Biochemist: The target is an archaeal protein phosphatase: MDEVAEGLFVGTVDDAGATERLYERGITTIVSVIRGAPAGGYPADVTVVTVPMLDGPQNDLERFEQAVSHVLSVLQTDESLLVHCSAGASRSPAVAATALALADDIGLEAAVDQLVTRRSAVDPHEALIRQAARVYTM

The starting minibinder is: PLSRREQLRRRIQDDYIDVILEELQGDGDDRGFSFSFAGRTFSFSPENGPEDLEDLEEFMEEYLEEARRRGEPPVNVRREVMRRIRREKRRARQ

Backbone model:
């Protein structure tokens, strides 16, 4: 998992189950955008919010918006969070970039640049980039 | 060939244009409206269609490029343009 902004981490489903690494990074909230869970489950002391999303044009815009809203809520605190999907390459980066852009009042392009710089796996599906643009301009 | 970073930037820019186009064509209201941004006035009507949208698209690209050349912080120009479009559409409907 990679810290893409202060207190904001992006990673895989396996990262979400890595109890010691989550505690070392001070992560107290996990936003999952997949139906599944890590092998062995989520850590007991971490708040988990699940908003399942599809990695493509069939994804419901309302689900994307809900995921962004949850991430924004945590970014307004001193707490740290992990946003994860399966590979940490598409769904969770798209959500995290949108939330970061809104939280820091920067352009969506700048937020995506920051994520790509901090996590090389970032490669969001074009349909999710489009949803990010819609949510960002609401 | 473009880097992944540059490909993502272009895709985001293209998506903003499409989102703006969809908002302009919205719920089928075909009355014209106009708005001003950064000292330029943009007018949209069913008769003038694509040319008005091309002018806005070019202006936004030039505006962002200019900001980058000056080393200015990232600018929320697309978000501001969309907010102004929505305000003018609400005023036109009264």
């Amino acid at each position: 998992m990679d810290e893409v902004a202060e207190g904001l981490f992006v990673g895989t489903v396996d990262d979400a189950g890595a109890t010691e690494r989550l505690y070392e990074r001070g992560i107290t909230t996990i936003v999952s955008v997949i139906r599944g869970a890590p092998a062995g489950g989520y850590p007991a002391d971490v708040t988990v919010v699940t908003v399942p999303m599809l990695d493509g044009p069939q994804n419901d815009l309302e689900r994307f918006e809900q995921a962004v809203s949850h991430v924004l809520s945590v970014l307004q605190t001193d707490e740290s969070l992990l946003v994860h999907c399966s590979a940490g390459a598409s769904r969770s980066p798209a959500v995290a970039a949108t939330a970061l852009a809104l939280a820091d009042d920067i352009g969506l392009e700048a937020a995506v640049d920051q994520l790509v710089t901090r996590r090389s796996a970032v490669d969001p599906h074009e349909a999710l980039i489009r949803q990010a643009a819609r949510v960002y301009t609401m | 060939p473009l880097s992944r970073r540059e490909q993502l930037r272009r895709r985001i820019q293209d998506d903003y244009i499409d989102v703006i186009l969809e908002e302009l064509q919205g719920d089928g209201d075909d009355r014209g409206f106009s708005f001003s941004f950064a000292g330029r006035t943009f007018s949209f009507s069913p008769e003038n269609g694509p040319e008005d949208l091309e002018d806005l698209e070019e202006f936004m690209e030039e505006y962002l490029e200019e900001a980058r050349r000056r080393g200015e912080p990232p600018v929320n120009v697309r978000r501001e343009v969309m907010r102004r479009i929505r305000r003018e559409k609400r005023r036109a409907r009264q």

All structures and binding effects here are computed estimates, untested by experiment.

Will R4K+I12V let the binder engage the target more strongly?

Structural biologist: No, less strongly, by prediction. Both mutations lie in binder helix 1, but neither sequence docks reliably, so contacts cannot explain the difference. The starting design remains the template, meaning the best so far.

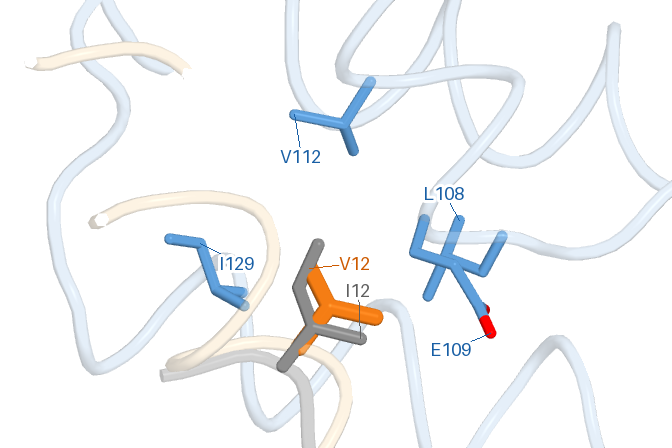
I12V, with the old side chain gray, the new one orange, and target Leu108, Glu109, Val112 and Ile129 blue. Each close-up shows one of several predicted models, with close polar atoms joined by dashes; only those that persist from model to model count as bonds in the text.

Biochemist: Would one anticipate the V75G mutant binding less well than the template?

Structural biologist: No, one would expect far better binding. The binder now takes a defined position, with its Gly75 in helix 3 grazing target Ile106, Gly107 and Tyr136. Removing the branched side chain probably lets the helix approach closely. This becomes the template.

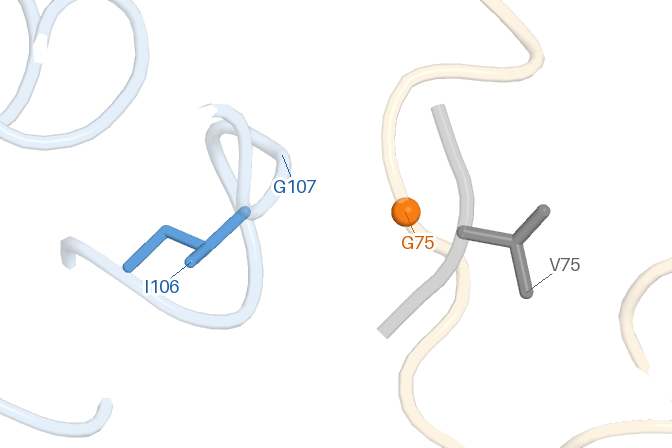
V75G beside target Ile106 and Gly107.

Biochemist: Rate D15E+R78F as positive, negative or null for affinity.

Structural biologist: Positive, most likely, and both carry forward. In helix 1, the longer binder Glu15 keeps aspartate's salt bridge to target Arg130 and reaches target Ile129, though it nears the like charge of target Glu126. In helix 3, binder Phe78 trades arginine's salt bridge with target Glu109 for packing against target Ala133, Tyr136 and Thr137. Added nonpolar contact may explain the gain, but neither mutation can be credited separately.

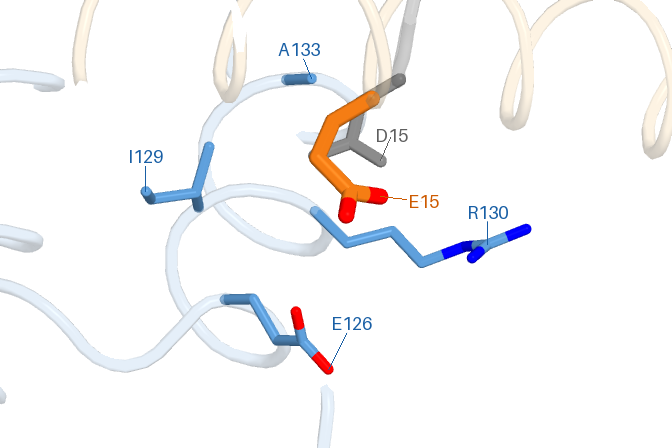
D15E among target Glu126, Ile129, Arg130 and Ala133.

Biochemist: Rank L8R+I12V against the template: which binds more strongly?

Structural biologist: The template, by a wide predicted margin. Its Leu8 rests on target Val112, and its Ile12 on target Glu109, Val112 and Ile129. The mutant has no dependable placement, perhaps because arginine brings charge into a largely nonpolar patch, though valine could contribute.

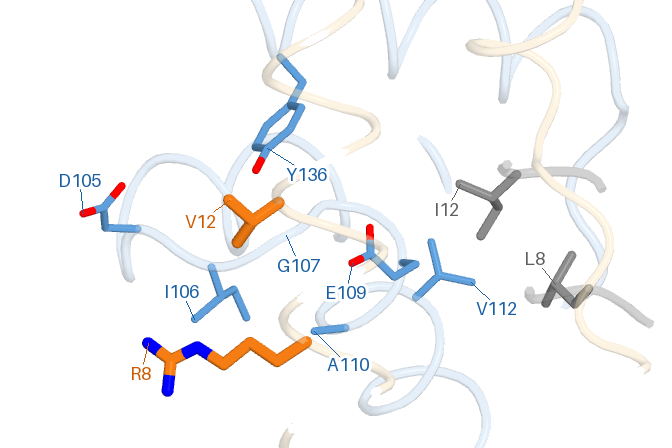
L8R+I12V laid onto the template's pose, with target residues including Glu109, Val112 and Tyr136.

Biochemist: Will Y16R+E22R strengthen the binder's hold?

Structural biologist: No, a much weaker hold is predicted, with no settled docking. In helix 1, binder Tyr16 lies against target Leu108 and Ala133 and hydrogen-bonds to target Glu109, while binder Glu22 pairs with target Arg130 and Arg134. Arginines would remove the ring and turn that pairing into repulsion; either could be responsible.

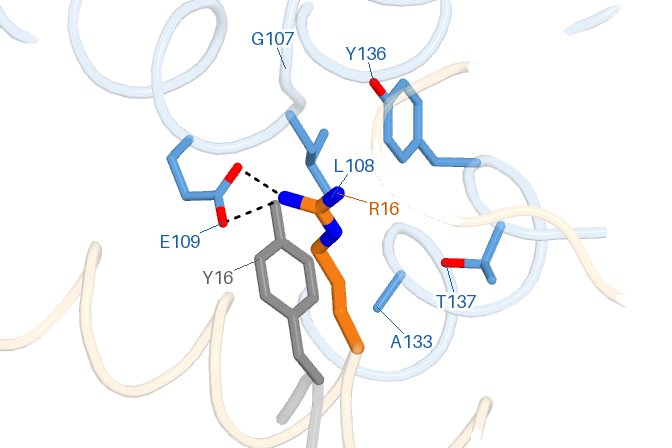
Y16R with target Leu108, Glu109, Ala133 and Tyr136.

Biochemist: Would you expect Y16H+V19A to bind less well than the template?

Structural biologist: Yes, far weaker binding is expected, and no clear complex emerges. Histidine may be too short to reproduce binder Tyr16's hydrogen bonds, and alanine offers less surface where binder Val19, a turn along the helix, meets target Arg134. Their effects cannot be separated.

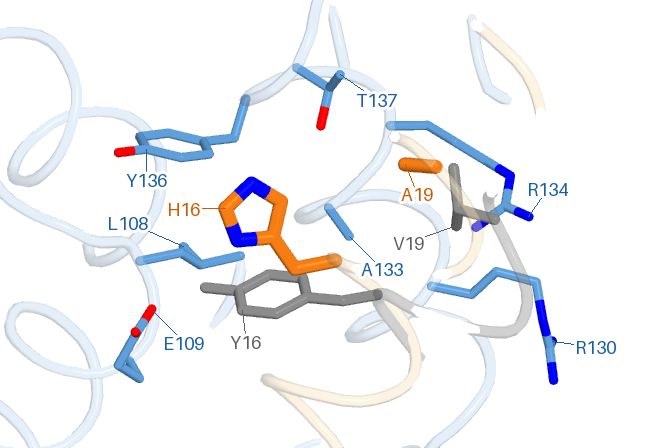
Y16H+V19A near target Leu108, Glu109, Ala133 and Arg134.

Biochemist: Is E15R+Y16W positive, negative or null for affinity?

Structural biologist: Strongly negative, most likely, with the binder's position left uncertain. Arginine puts a positive charge where binder Glu15 pairs with target Arg130. Tryptophan stays aromatic, but is bulkier than binder Tyr16 and lacks its hydroxyl. Repulsion and poor fit are both plausible.

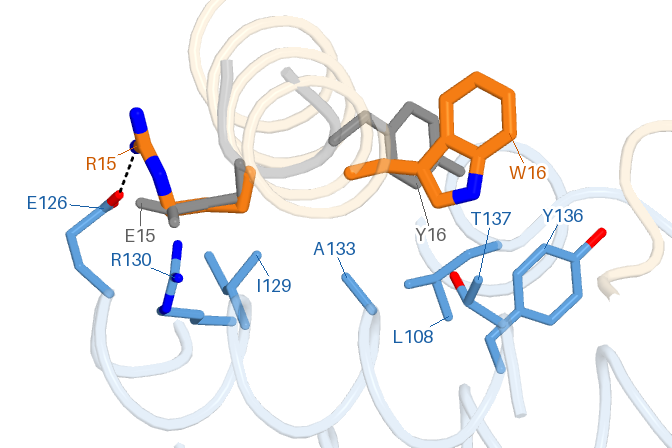
E15R+Y16W with target Leu108, Glu126, Arg130 and Ala133.

Biochemist: Which binds more strongly, L8R alone or the template?

Structural biologist: The template is predicted to be far stronger. Replacing binder Leu8, which contacts target Val112, is enough to lose reliable docking without any change at position 12. Burying a charge against valine presumably costs hydration and returns little.

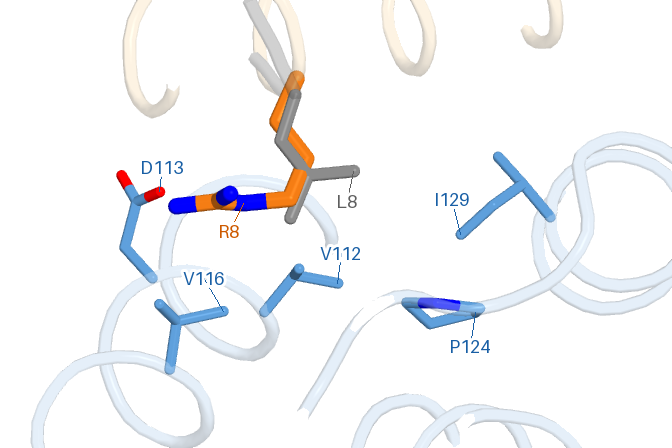
L8R among target Val112, Asp113, Val116, Pro124 and Ile129.

Biochemist: Will V19F+E22Y make the binder engage more strongly?

Structural biologist: No, much less strongly in the prediction, which finds no convincing arrangement. Tyrosine cannot replace binder Glu22's salt bridges to target Arg130 and Arg134, and phenylalanine may crowd the spot where binder Val19 meets the latter arginine.

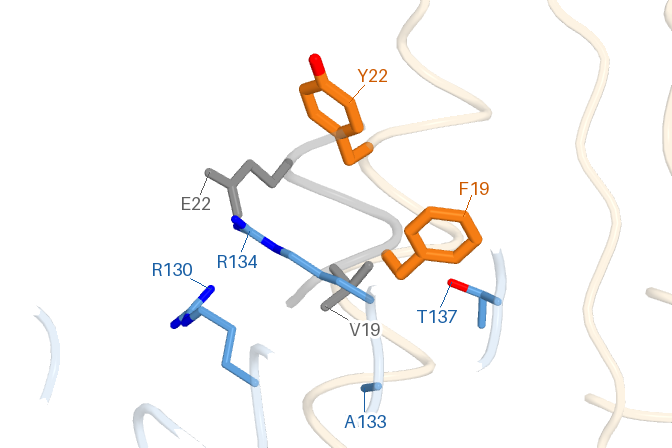
V19F+E22Y beside target Arg130, Ala133, Arg134 and Thr137.

Biochemist: Is I12V+L64F expected to bind less well than the template?

Structural biologist: No, better binding is predicted, and both mutations join the template. Binder Val12 keeps isoleucine's contacts with target Glu109, Val112 and Ile129 and adds target Leu108, while binder Leu8 gains target Val116. Binder position 64, in helix 2, makes no lasting target contact before or after. The smaller valine may seat helix 1 better, or phenylalanine may act through the binder's fold.

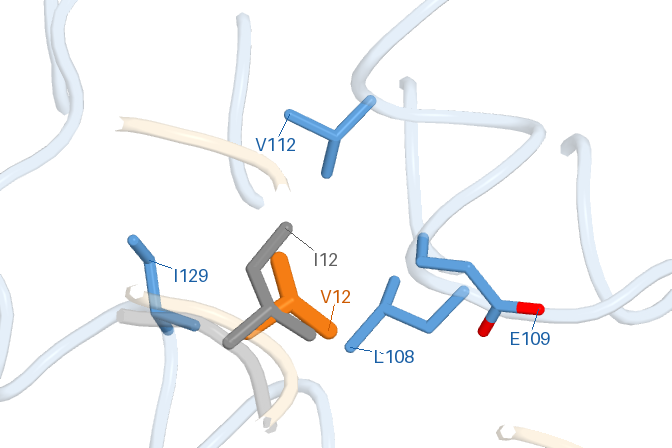
I12V against target Leu108, Glu109, Val112 and Ile129.

Biochemist: How would you rate Q13F+D18A for affinity?

Structural biologist: Positive, most likely, so both helix 1 mutations are kept. Binder Phe13 leans on target Glu109, where glutamine has no consistent partner. Binder Ala18 still touches target Arg130 but gives up aspartate's salt bridge. The ring's packing may outweigh that loss, though the pair leaves each contribution unresolved.

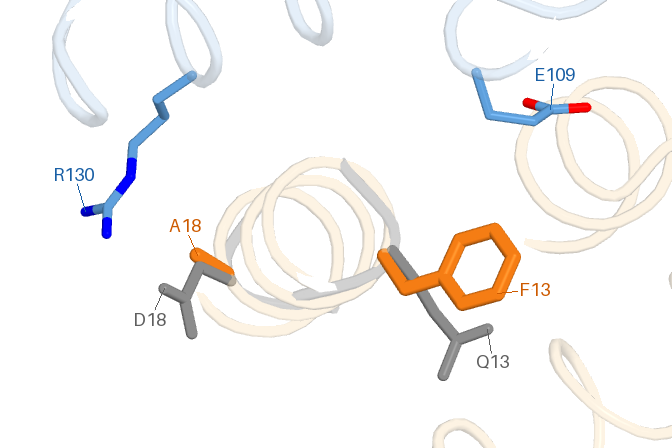
Q13F+D18A with target Glu109 and Arg130.

Biochemist: Rank R86E against the template.

Structural biologist: The template is predicted to bind more strongly. Its Arg86, in helix 3, hydrogen-bonds to the backbone of target Thr137. Glutamate is shorter, cannot donate that bond, and finds no stable contact. A new salt bridge from binder Glu23 to target Arg134 apparently fails to compensate.

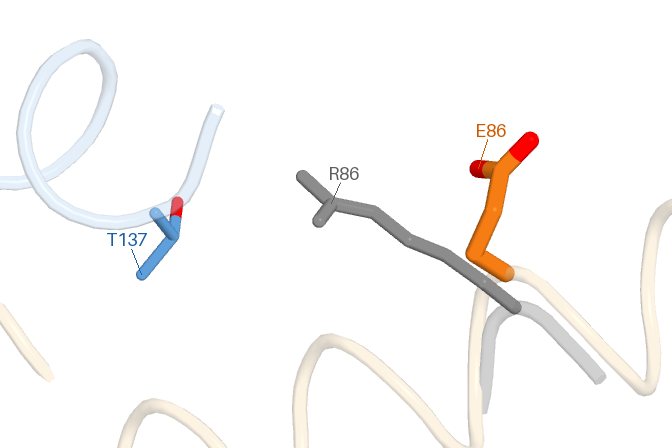
R86E near target Thr137.

Biochemist: Will V12I+P74W tighten binding?

Structural biologist: No, modelled binding is far weaker. Binder Ile12 keeps valine's contacts and adds target Ile129. In helix 3, binder Pro74 sits against target Glu109, whereas tryptophan makes no sustained contact. Since earlier templates accommodate isoleucine, the proline replacement is the likelier cause, though it is not isolated.

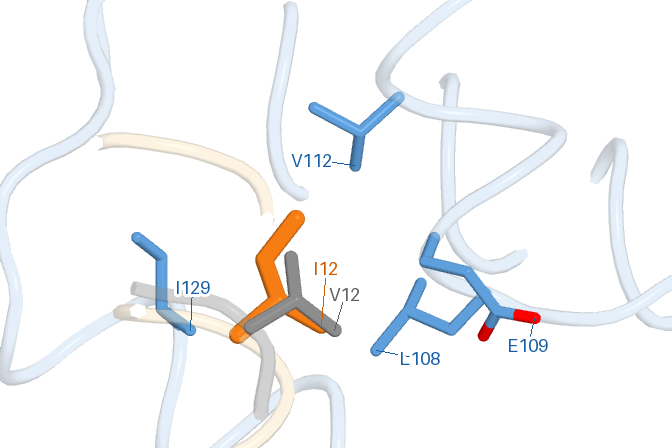
V12I among target Leu108, Glu109, Val112 and Ile129.

Biochemist: Would one anticipate E22T+P74N binding less well than the template?

Structural biologist: Yes, much weaker binding is predicted, without a trustworthy bound structure. Threonine lacks the charge and reach binder Glu22 uses for target Arg130 and Arg134. Asparagine removes binder Pro74's ring from beside target Glu109 and may loosen the backbone. Either could matter.

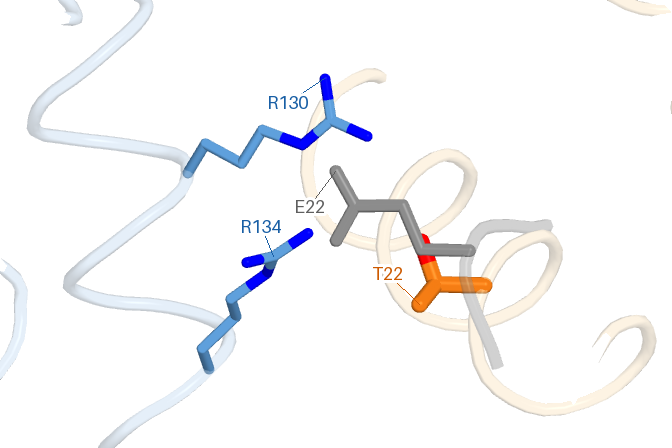
E22T with target Arg130 and Arg134.

Biochemist: Rate P73K for affinity: positive, negative or null?

Structural biologist: Very negative, most likely. Binder Pro73, in the loop before helix 3, only brushes target Glu109, yet the mutant loses its defined placement. That slight contact hardly explains it, especially as lysine might attract glutamate. Proline's rigidity may hold the loop in shape.

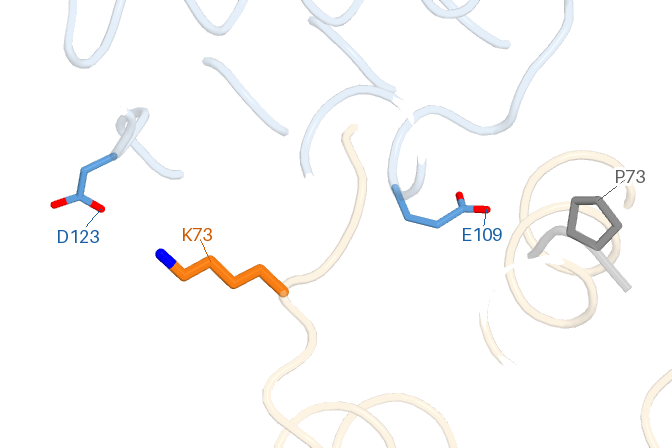
P73K laid onto the template's pose, with target Glu109 and Asp123.

Biochemist: Between Y16H+R79L and the template, which binds more strongly?

Structural biologist: The template, by far, in the predictions; the mutant does not dock convincingly. Binder Tyr16 hydrogen-bonds to target Glu109 and the backbone of target Leu108, which histidine may not reach. Binder Arg79, in helix 3, forms a salt bridge with target Asp105 and a hydrogen bond to target Tyr136's backbone. Leucine's side chain can make neither.

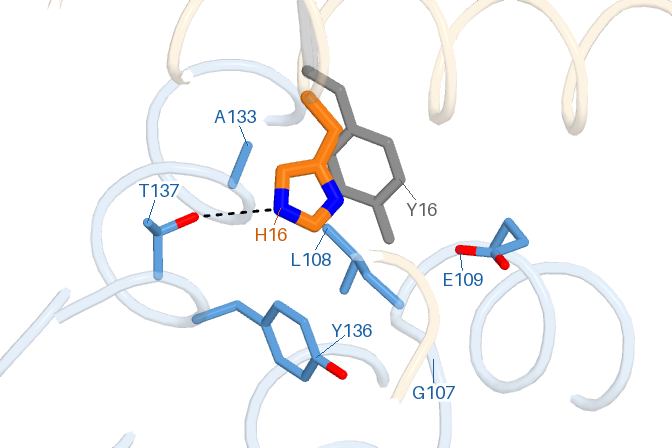
Y16H beside target Leu108, Glu109, Ala133 and Tyr136.

Biochemist: Will L8T+P74E let the binder engage more strongly?

Structural biologist: No, far less strongly, by prediction, and its orientation becomes unclear. Threonine is smaller and more polar than binder Leu8, which covers target Val112 and Val116. Glutamate in place of binder Pro74 would face target Glu109, so lost packing and repulsion could both contribute.

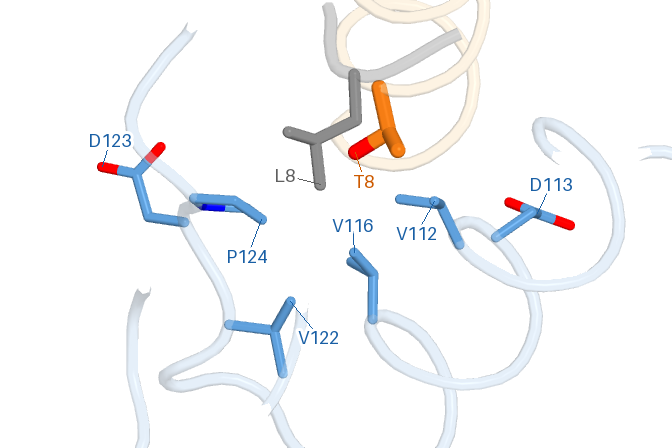
L8T near target Val112, Val116, Asp123 and Pro124.

Biochemist: Would you expect R5K+G75Y to bind less well?

Structural biologist: Yes, far weaker binding is expected. In helix 1, binder Lys5 retains arginine's salt bridge to target Asp113 and adds contacts with target Val116 and Thr117. Binder Tyr75, however, loses glycine's backbone hydrogen bond to target Glu109, and binder Glu22 loses its bridge to target Arg130. Given V75G, I suspect bulk at position 75 obstructs the approach.

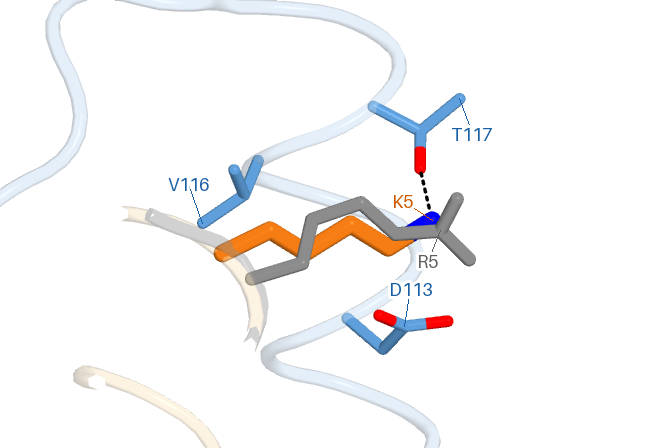
R5K with target Asp113, Val116 and Thr117.

Biochemist: Is L8F positive, negative or null for affinity?

Structural biologist: Null, most likely, so leucine stays. Binder Phe8 preserves the packing against target Val112 and Val116 and extends to target Asp123 and Pro124. The site seems to accept a larger hydrophobe without rewarding the extra contact.

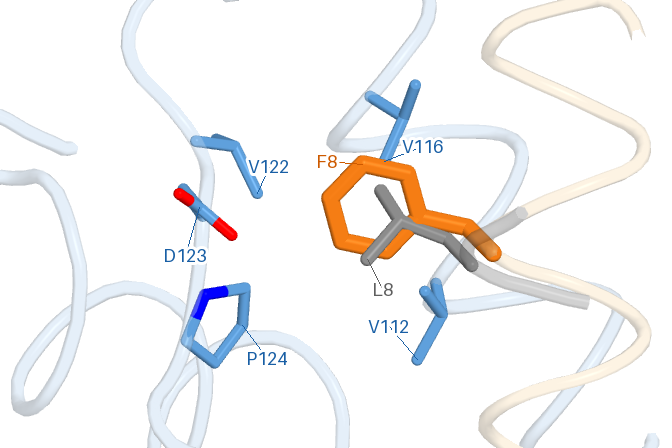
L8F among target Val112, Val116, Asp123 and Pro124.

Biochemist: Which design is best overall?

Structural biologist: The one carrying I12V+Q13F+D15E+D18A+L64F+V75G+R78F, predicted to bind far better than the start: PLSRREQLRRRVFDEYIAVILEELQGDGDDRGFSFSFAGRTFSFSPENGPEDLEDLEEFMEEYFEEARRRGEPPGNVFREVMRRIRREKRRARQ

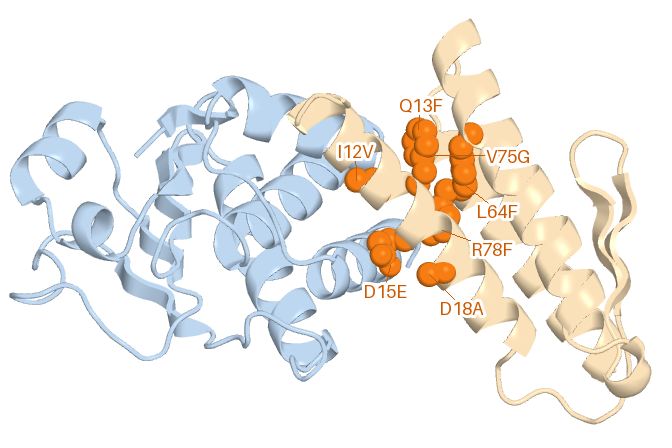
The final complex, with the target pale blue, the binder pale orange, and side chains that differ from the start as orange spheres.

Biochemist: What does this target want from a binder?

Structural biologist: The predictions favor two helices presenting a nonpolar center edged by complementary charges. On binder helix 1, that means leucine or phenylalanine at 8 and a compact hydrophobe at 12 against target Val112, with binder Phe13 and Tyr16 by target Glu109. Binder Glu15 and Glu22 meet the positive patch of target Arg130 and Arg134, with small side chains at 18 and 19 between them.

Around binder helix 3, they favor prolines at 73 and 74, glycine at 75, phenylalanine at 78, and arginines at 79 and 86 reaching target Asp105 and Thr137.

They disfavor arginine at binder position 8, bulk at 75, lysine at 73 and glutamate at 86, each supported by a single mutation. Replacing binder Tyr16 or Pro74, or removing the negative charge at 15 or 22, also looks best avoided, though that evidence comes from paired mutations.